A nanobody against a STAS domain-containing protein

The site on this STAS domain-containing protein poses a mixed chemical problem. Its strands and loops place hydrophobic side chains among acidic and small polar ones, and a neighbouring helix offers only proline and alanine to pack against. A binder has to cover the nonpolar surface while leaving polar groups with either water or a hydrogen-bonding partner.

Target sequence: MELTRLEQGGKPIYAVAGKCTVEHAATLRQSLLKAVSEQNVLTLDVSGVEEADITFLQLLLATALTLEQNGGSLRRHGTISPAALAAARVSGFARTPKLANFFSDED

The binder is a nanobody (VHH), starting from this sequence: EVQLVESGGGVVQPGGSLRLSCAASGFILSDHRSYWYRQAAGIERELIASISPKANHLYVKSVKGRFTISRDNSENTMYLQMNSLRAEDTGLYYCATLIREPLSPGMRKHWGQGTLVTVSS

Predicted starting complex, target first:
Amino acid sequence: MELTRLEQGGKPIYAVAGKCTVEHAATLRQSLLKAVSEQNVLTLDVSGVEEADITFLQLLLATALTLEQNGGSLRRHGTISPAALAAARVSGFARTPKLANFFSDED
Amino acid sequence: EVQLVESGGGVVQPGGSLRLSCAASGFILSDHRSYWYRQAAGIERELIASISPKANHLYVKSVKGRFTISRDNSENTMYLQMNSLRAEDTGLYYCATLIREPLSPGMRKHWGQGTLVTVSS
């Protein structure tokens, strides 16, 4: 699991890659907290997620709530990997108000 | 059989340029997200650039404006044009492609063997 700050035209985009499962949740959590400290509007690219379980969705929700408390938002760049989409579907978290836009086909 | 083969590495002076190639076989490169990684001595591999099937390009800040990722679909080959090279760019450069595992939503990166880039005066 890795979180990498990339750029497109000067805009920061944080790419999540690898195994986003319970075994790596502590590392992913710390990386997301750092990203939140750097950005009020946090844009994630989840197209590189190789595996995911419900902990990935729990961390996305926690990230969205933290950003909202600071007046910001969580956004998605690009497509959703099949692994991330499967985890979102199984957990039902994609339908929560805080994550509905993140998992929508818009943008 | 999925294969990725890098080429184009070498020794250059600071400020110089190199063009790396990643030739793909056994799959259609443009159907997948692909990456360039680099590894300096004593450091984990780091992602430096990516290209999507729709040719969306992303770069880390340290290479943005100096490196350009591209793809030639007719040659099934991905490239990394590296300009204004610095000593810090020295390392082993890998290409990788993310491919779905059979019978599951899981994905796996397939890696090339790497090509060495040395920037020294």
């Amino acid at each position: 699991m890795e979180l990498t700050r990339l750029e497109q035209g000067g805009k920061p985009i944080y790419a999540v890659a690898g195994k986003c499962t319970v075994e790596h949740a502590a590392t992913l959590r710390q990386s997301l907290l750092k990203a939140v400290s750097e950005q009020n509007v946090l844009t994630l690219d989840v197209s590189g997620v190789e595996e995911a379980d419900i902990t990935f969705l729990q961390l996305l929700l926690a990230t969205a709530l933290t950003l909202e408390q600071n007046g910001g938002s969580l956004r998605r760049h690009g497509t959703i990997s099949p692994a991330a989409l499967a985890a979102a579907r199984v957990s039902g978290f994609a339908r929560t108000p805080k994550l509905a836009n993140f998992f929508s086909d818009e943008d | 059989e999925v294969q990725l083969v890098e080429s184009g590495g070498g020794v250059v002076q600071p400020g110089g340029s190199l063009r790396l190639s990643c030739a793909a076989s056994g799959f259609i490169l443009s159907d997948h997200r692909s990456y360039w990684y680099r590894q300096a001595a004593g450091i984990e591999r780091e992602l430096i650039a990516s290209i999507s099937p729709k040719a969306n390009h992303l770069y880390v800040k340290s290479v943005k404006g100096r490196f350009t990722i591209s793809r030639d679909n007719s040659e099934n080959t991905m490239y990394l044009q590296m300009n204004s090279l610095r000593a810090e760019d020295t390392g082993l450069y890998y290409c990788a492609t993310l491919i779905r595992e059979p019978l599951s939503p899981g994905m796996r990166k397939h890696w090339g063997q790497g090509t060495l880039v040395t920037v020294s005066s």

All structures and binding changes described here are a computational model's predictions, not experimental observations. Residues are numbered sequentially along each chain, not by an antibody scheme.

In the starting design, nanobody L47, L58 and V60 gather around target L6. Nanobody Y37 hydrogen-bonds to target E2, while nanobody Y59 and K64 meet target E7 through a backbone hydrogen bond and a salt bridge, respectively. Of the nanobody's variable loops, CDR1 reaches target S47, and CDR3 spans the loop around target E50 and the helix at P82, A83 and A86. Each variant is made from, and compared with, the best design so far, called the working design.

1. R33L, in the nanobody's CDR1, underperforms the starting design by a wide margin in silico. R33 lies against target S47 and hydrogen-bonds to it, whereas the leucine variant has no reliable modelled placement on the target. Leucine's side chain cannot hydrogen-bond and may be a poor neighbour for this polar patch. The starting design remains the working design.

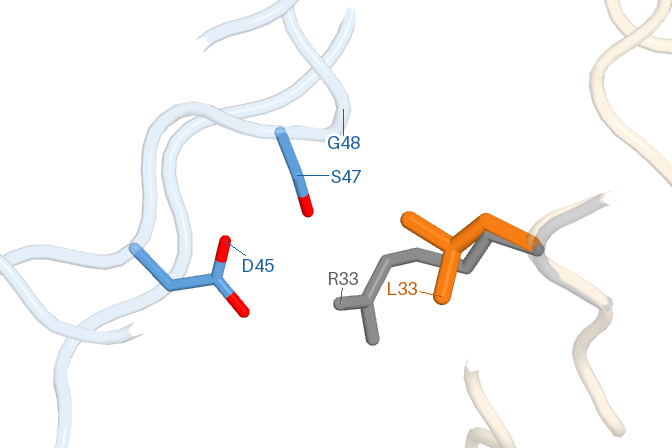
R33L overlaid on the earlier design's pose, with the old side chain in gray, the new one in orange and target D45, S47 and G48 in blue. Dashes in these pictures mark polar contacts in a single prediction; some don't hold up in repeat predictions, and the text doesn't count them.

2. R33T outperforms the working design in silico. Threonine gives up the hydrogen bond and only grazes target S47, while nanobody L58 gains packing against target H77. Arginine's hydrogen bond is therefore dispensable in the model. Taken with the leucine result, this suggests that the position prefers a compact side chain that is still polar. R33T is carried forward.

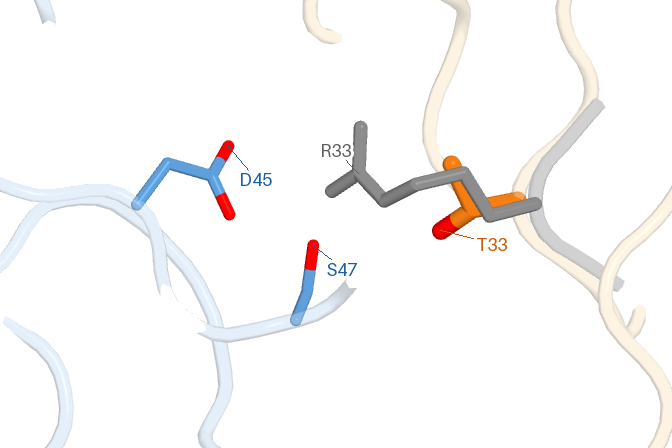
R33T beside target D45 and S47.

3. With Y35D, also in CDR1, the variant severely underperforms in silico. Y35 makes only glancing contact with target G48, yet with aspartate the model settles on no dependable complex. The ring may support the nanobody's own binding surface, or a new negative charge may be unwelcome facing an acidic site. Y35 stays.

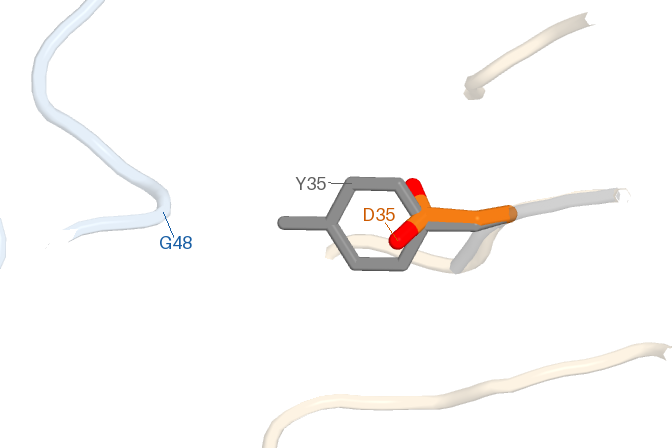
Y35D superimposed on the earlier design's pose, near target G48.

4. The CDR2 mutation N56D outperforms the working design in silico. Both side chains sit at the edge of contact with target Q8 and H77, and nanobody L58 loses its packing against that histidine, so the contacts do not explain the gain. Aspartate keeps asparagine's shape while adding a charge, which might suit these potential hydrogen-bond donors. The working design becomes R33T+N56D.

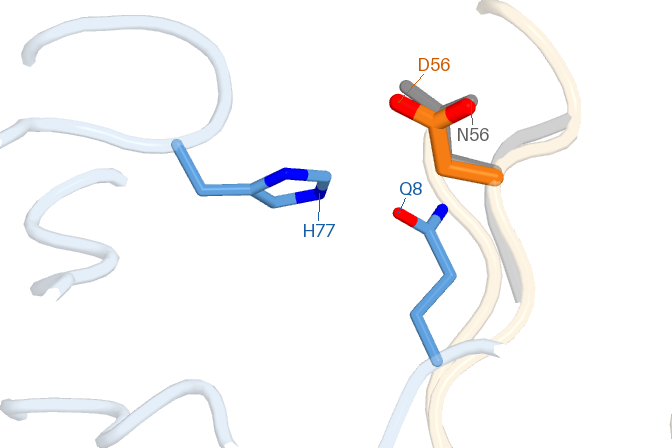
N56D with target Q8 and H77.

5. S50G, in CDR2, underperforms heavily in silico. The serine just brushes target L6, and the glycine variant cannot be placed on the target with any certainty. Removing the side chain may leave a gap beside that leucine or make the nanobody's backbone too flexible. The mutation is dropped.

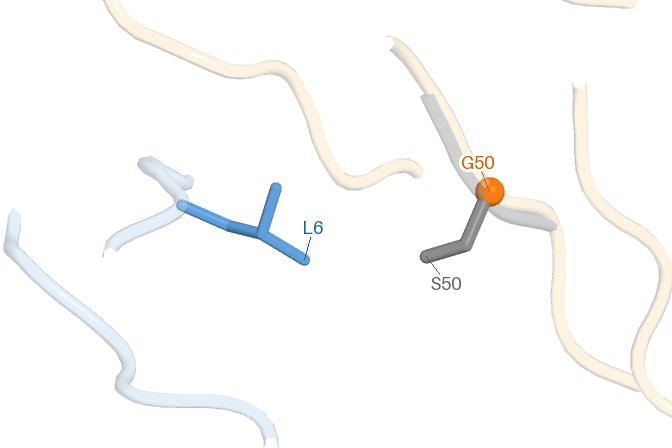
S50G laid over the earlier design's pose, next to target L6.

6. S50M gives a variant that outperforms in silico. Methionine packs against target L6, which serine hardly reaches. Nearby, nanobody D56 gains a hydrogen bond to target Q8, and nanobody D56 and L58 both pack against target H77. The order of glycine, serine and methionine suggests a space beside the target leucine that a long, flexible, nonpolar side chain can fill. The working design is now R33T+S50M+N56D.

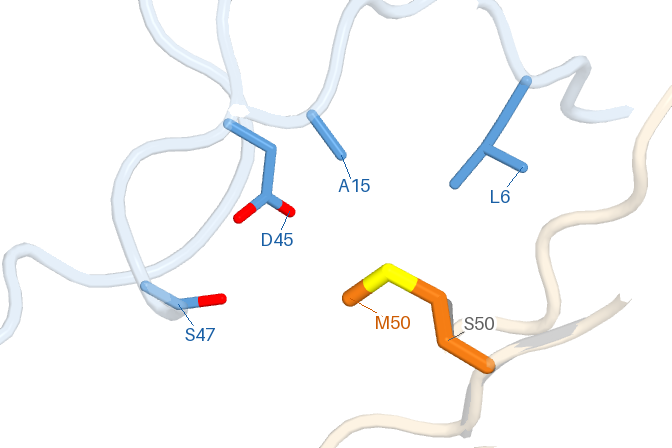
S50M among target L6, A15, D45 and S47.

7. P105A, in CDR3, performs about level with the working design in silico. Proline rests against target P82 and A86 and makes a backbone hydrogen bond with target A83. Alanine keeps that bond but loses the packing, which implies that the ring's contacts add little as long as a small residue takes its place. The working design keeps P105.

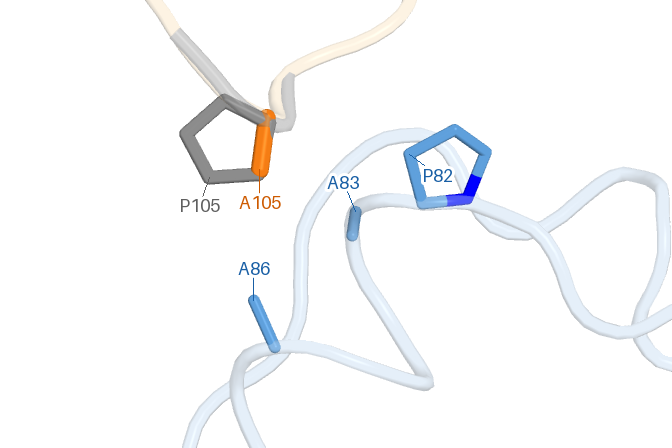
P105A at target P82, A83 and A86.

8. D56Q, in CDR2, underperforms in silico. Aspartate's hydrogen bond to target Q8 and its packing against H77 give way to faint contacts with target Q8, H77 and G78. Glutamine is longer and uncharged. Since aspartate also ranks above asparagine, which matches it in size, the charge probably matters, perhaps along with the short reach. D56 is retained.

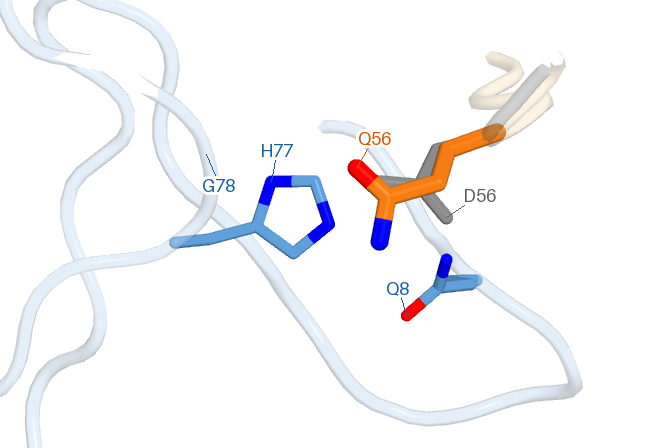
D56Q near target Q8, H77 and G78.

9. The CDR3 variant P105L underperforms by a large margin in silico. Leucine preserves the backbone hydrogen bond with target A83 and loses the packing against target P82 and A86. Alanine gives up the same contacts with little effect, so their loss cannot by itself account for the result. More likely, leucine's bulk is hard to accommodate where the loop meets the helix. Proline stays.

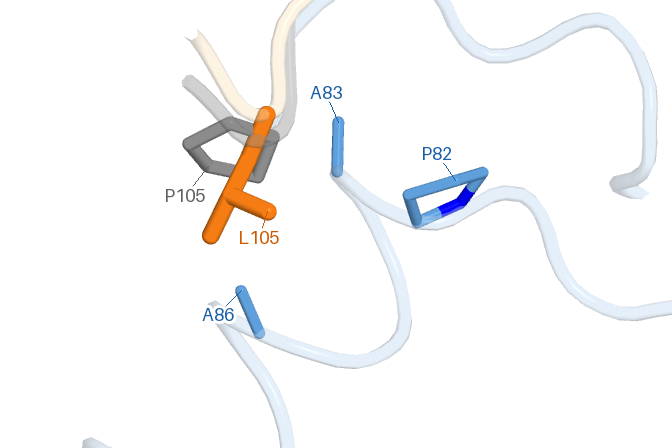
P105L beside target P82, A83 and A86.

10. K54H, in CDR2, leaves performance essentially unchanged in silico. Lysine makes only marginal contact with target D107, and histidine has no consistent partner on the target. Opposite charges often contribute little when they remain surrounded by water, which may be the case here. The mutation is not adopted.

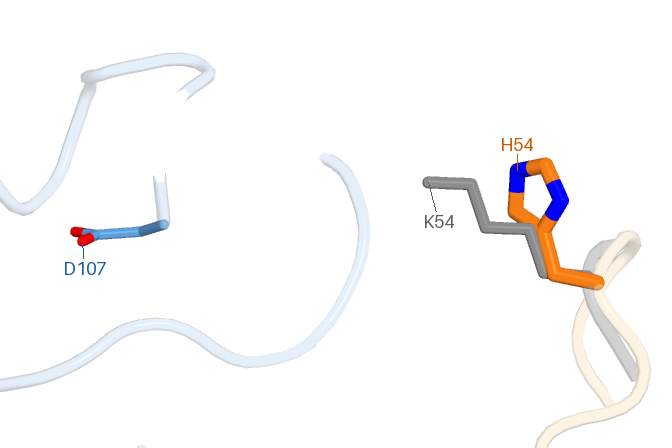
K54H and target D107.

11. M107K, in the nanobody's CDR3, underperforms the working design in silico. Methionine packs against target E50 and P82, and its backbone hydrogen-bonds to that of E50. Lysine keeps only the contact with target P82. Nanobody P105 also loses its bond to target A83 and its packing against A86, although nanobody D56 gains a hydrogen bond to target H77. A positive charge near glutamate might look attractive, but methionine's nonpolar chain seems to seat the loop so that its backbone can pair with the target. M107 is kept.

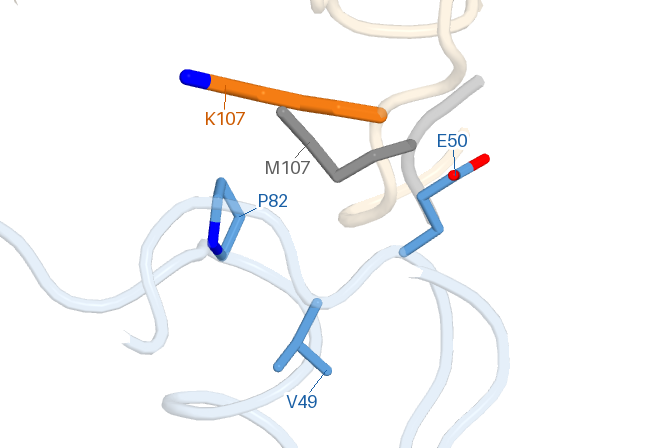
M107K with target V49, E50 and P82.

12. Y35T, in CDR1, underperforms in silico. The light touch on target G48 disappears, and the effects spread. Nanobody L58 and P105 lose packing against target Q8 and A86, respectively, and nanobody K109 loses its salt bridge to target E50. New hydrogen bonds from nanobody T33 to target S47 and from nanobody D56 to target H77 do not compensate, nor does that aspartate's new packing against target Q8. Because both smaller replacements fare worse, the aromatic ring plausibly helps shape the binding surface. Y35 remains.

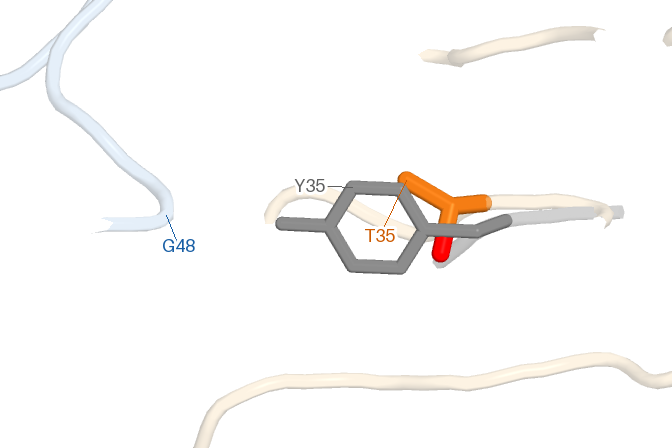
Y35T near target G48.

13. With L98T, in CDR3, the variant roughly matches the working design in silico. Leucine packs against target G48 and E50, whereas threonine only skims target S47 and G48, and the salt bridge from nanobody K109 to target E50 is lost. In exchange, nanobody T33 and D56 hydrogen-bond to target S47 and H77, respectively, and nanobody M50 packs against target D45. These gains and losses may simply cancel. L98 is left in place.

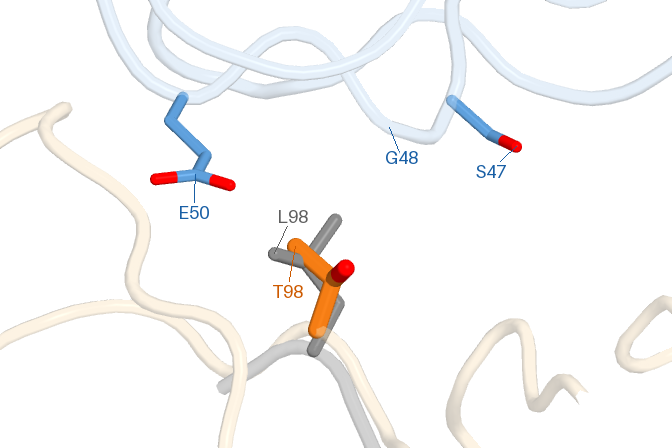
L98T beside target S47, G48 and E50.

14. G106D, in CDR3, outperforms the working design in silico. Glycine has only slight contact with target E50 and A83, while aspartate packs against target E51. This brings two negative charges close together, so the contacts do not readily explain the gain. The added packing, or a less flexible loop once glycine is replaced, may outweigh the repulsion. G106D joins the working design.

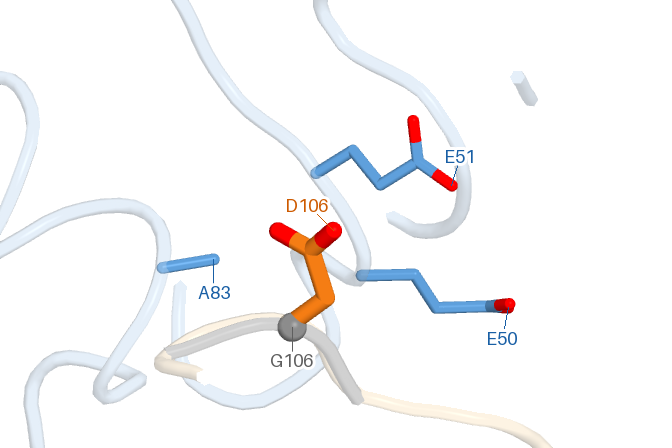
G106D with target E50, E51 and A83.

15. The CDR3 mutation R100A underperforms in silico. Arginine lies against target P82, and alanine makes no lasting contact with the target. The likely cost is lost packing, since arginine's long side chain can cover nonpolar surface, though its positive charge may also help near an acidic site. R100 is retained.

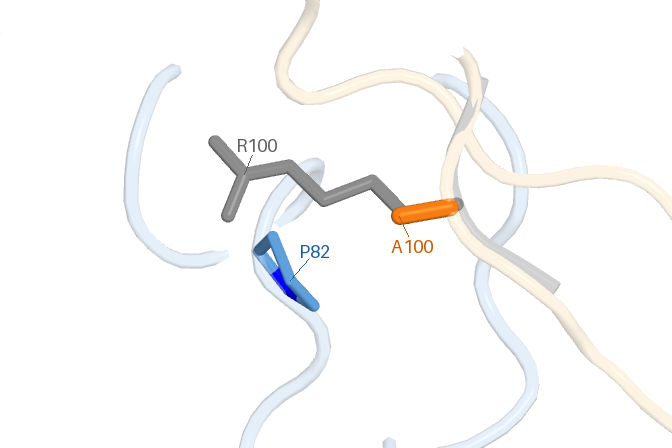
R100A next to target P82.

16. P105L, now made with D106 beside it in the nanobody, again underperforms sharply in silico. Leucine keeps the backbone hydrogen bond with target A83 and this time packs against A86, but it lacks proline's contact with target P82. The large penalty with either neighbour supports the inference that this position has little room for bulk. The working design is unchanged.

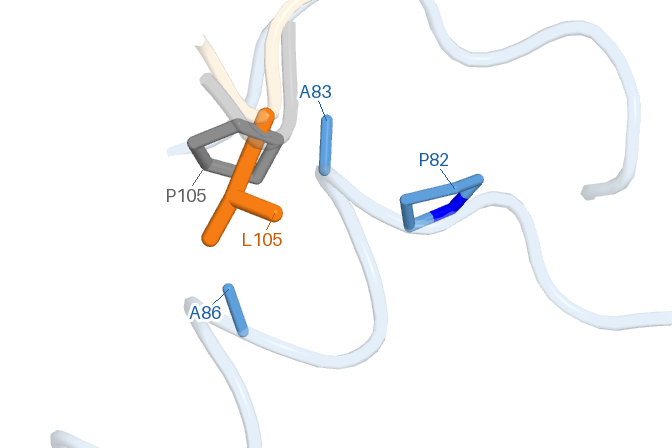
P105L with target P82, A83 and A86.

The best design overall is R33T+S50M+N56D+G106D, which far outperforms the starting design in silico and has a confidently predicted interface.

Its sequence is: EVQLVESGGGVVQPGGSLRLSCAASGFILSDHTSYWYRQAAGIERELIAMISPKADHLYVKSVKGRFTISRDNSENTMYLQMNSLRAEDTGLYYCATLIREPLSPDMRKHWGQGTLVTVSS

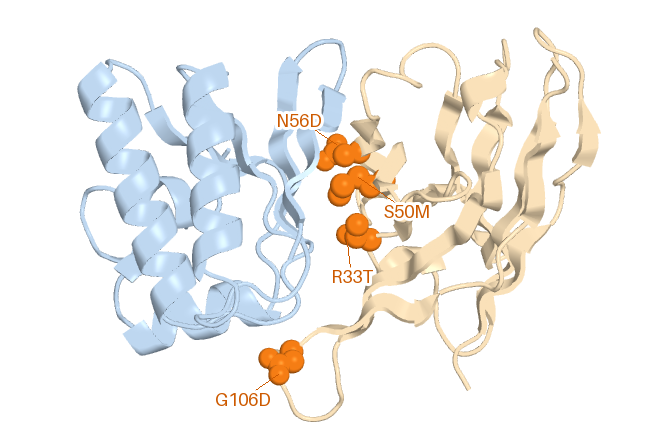
The whole final complex, with the target in pale blue, the nanobody in pale orange and the side chains changed by R33T+S50M+N56D+G106D as orange spheres.

Along the target's strands, the predictions favor a hydrophobic cluster with a polar border. Nanobody L47, M50, L58 and V60 surround target L6, and position 50 does best with a long nonpolar side chain. Nanobody position 56 prefers a short acidic residue near target Q8 and H77, and position 33 a small polar one near target S47. Nanobody Y37, Y59 and K64 make the same polar links to target E2 and E7 in the starting and final designs, although no variant tests their contribution.

At the target's loop and helix, the predictions favor a closely seated CDR3, with backbone hydrogen bonds from nanobody P105 to target A83 and from nanobody M107 to target E50. On the nanobody, that means proline or alanine at 105, aspartate over glycine at 106, methionine at 107, and arginine at 100 to reach target P82. Nanobody positions 54 and 98 each tolerate the one substitution tried.

The choices the predictions disfavor in the nanobody are leucine at 33 or 105, glycine at 50, glutamine at 56, alanine at 100 and lysine at 107. They also argue against exchanging its Y35 for a small polar or acidic residue, even though that ring has little direct contact with the target.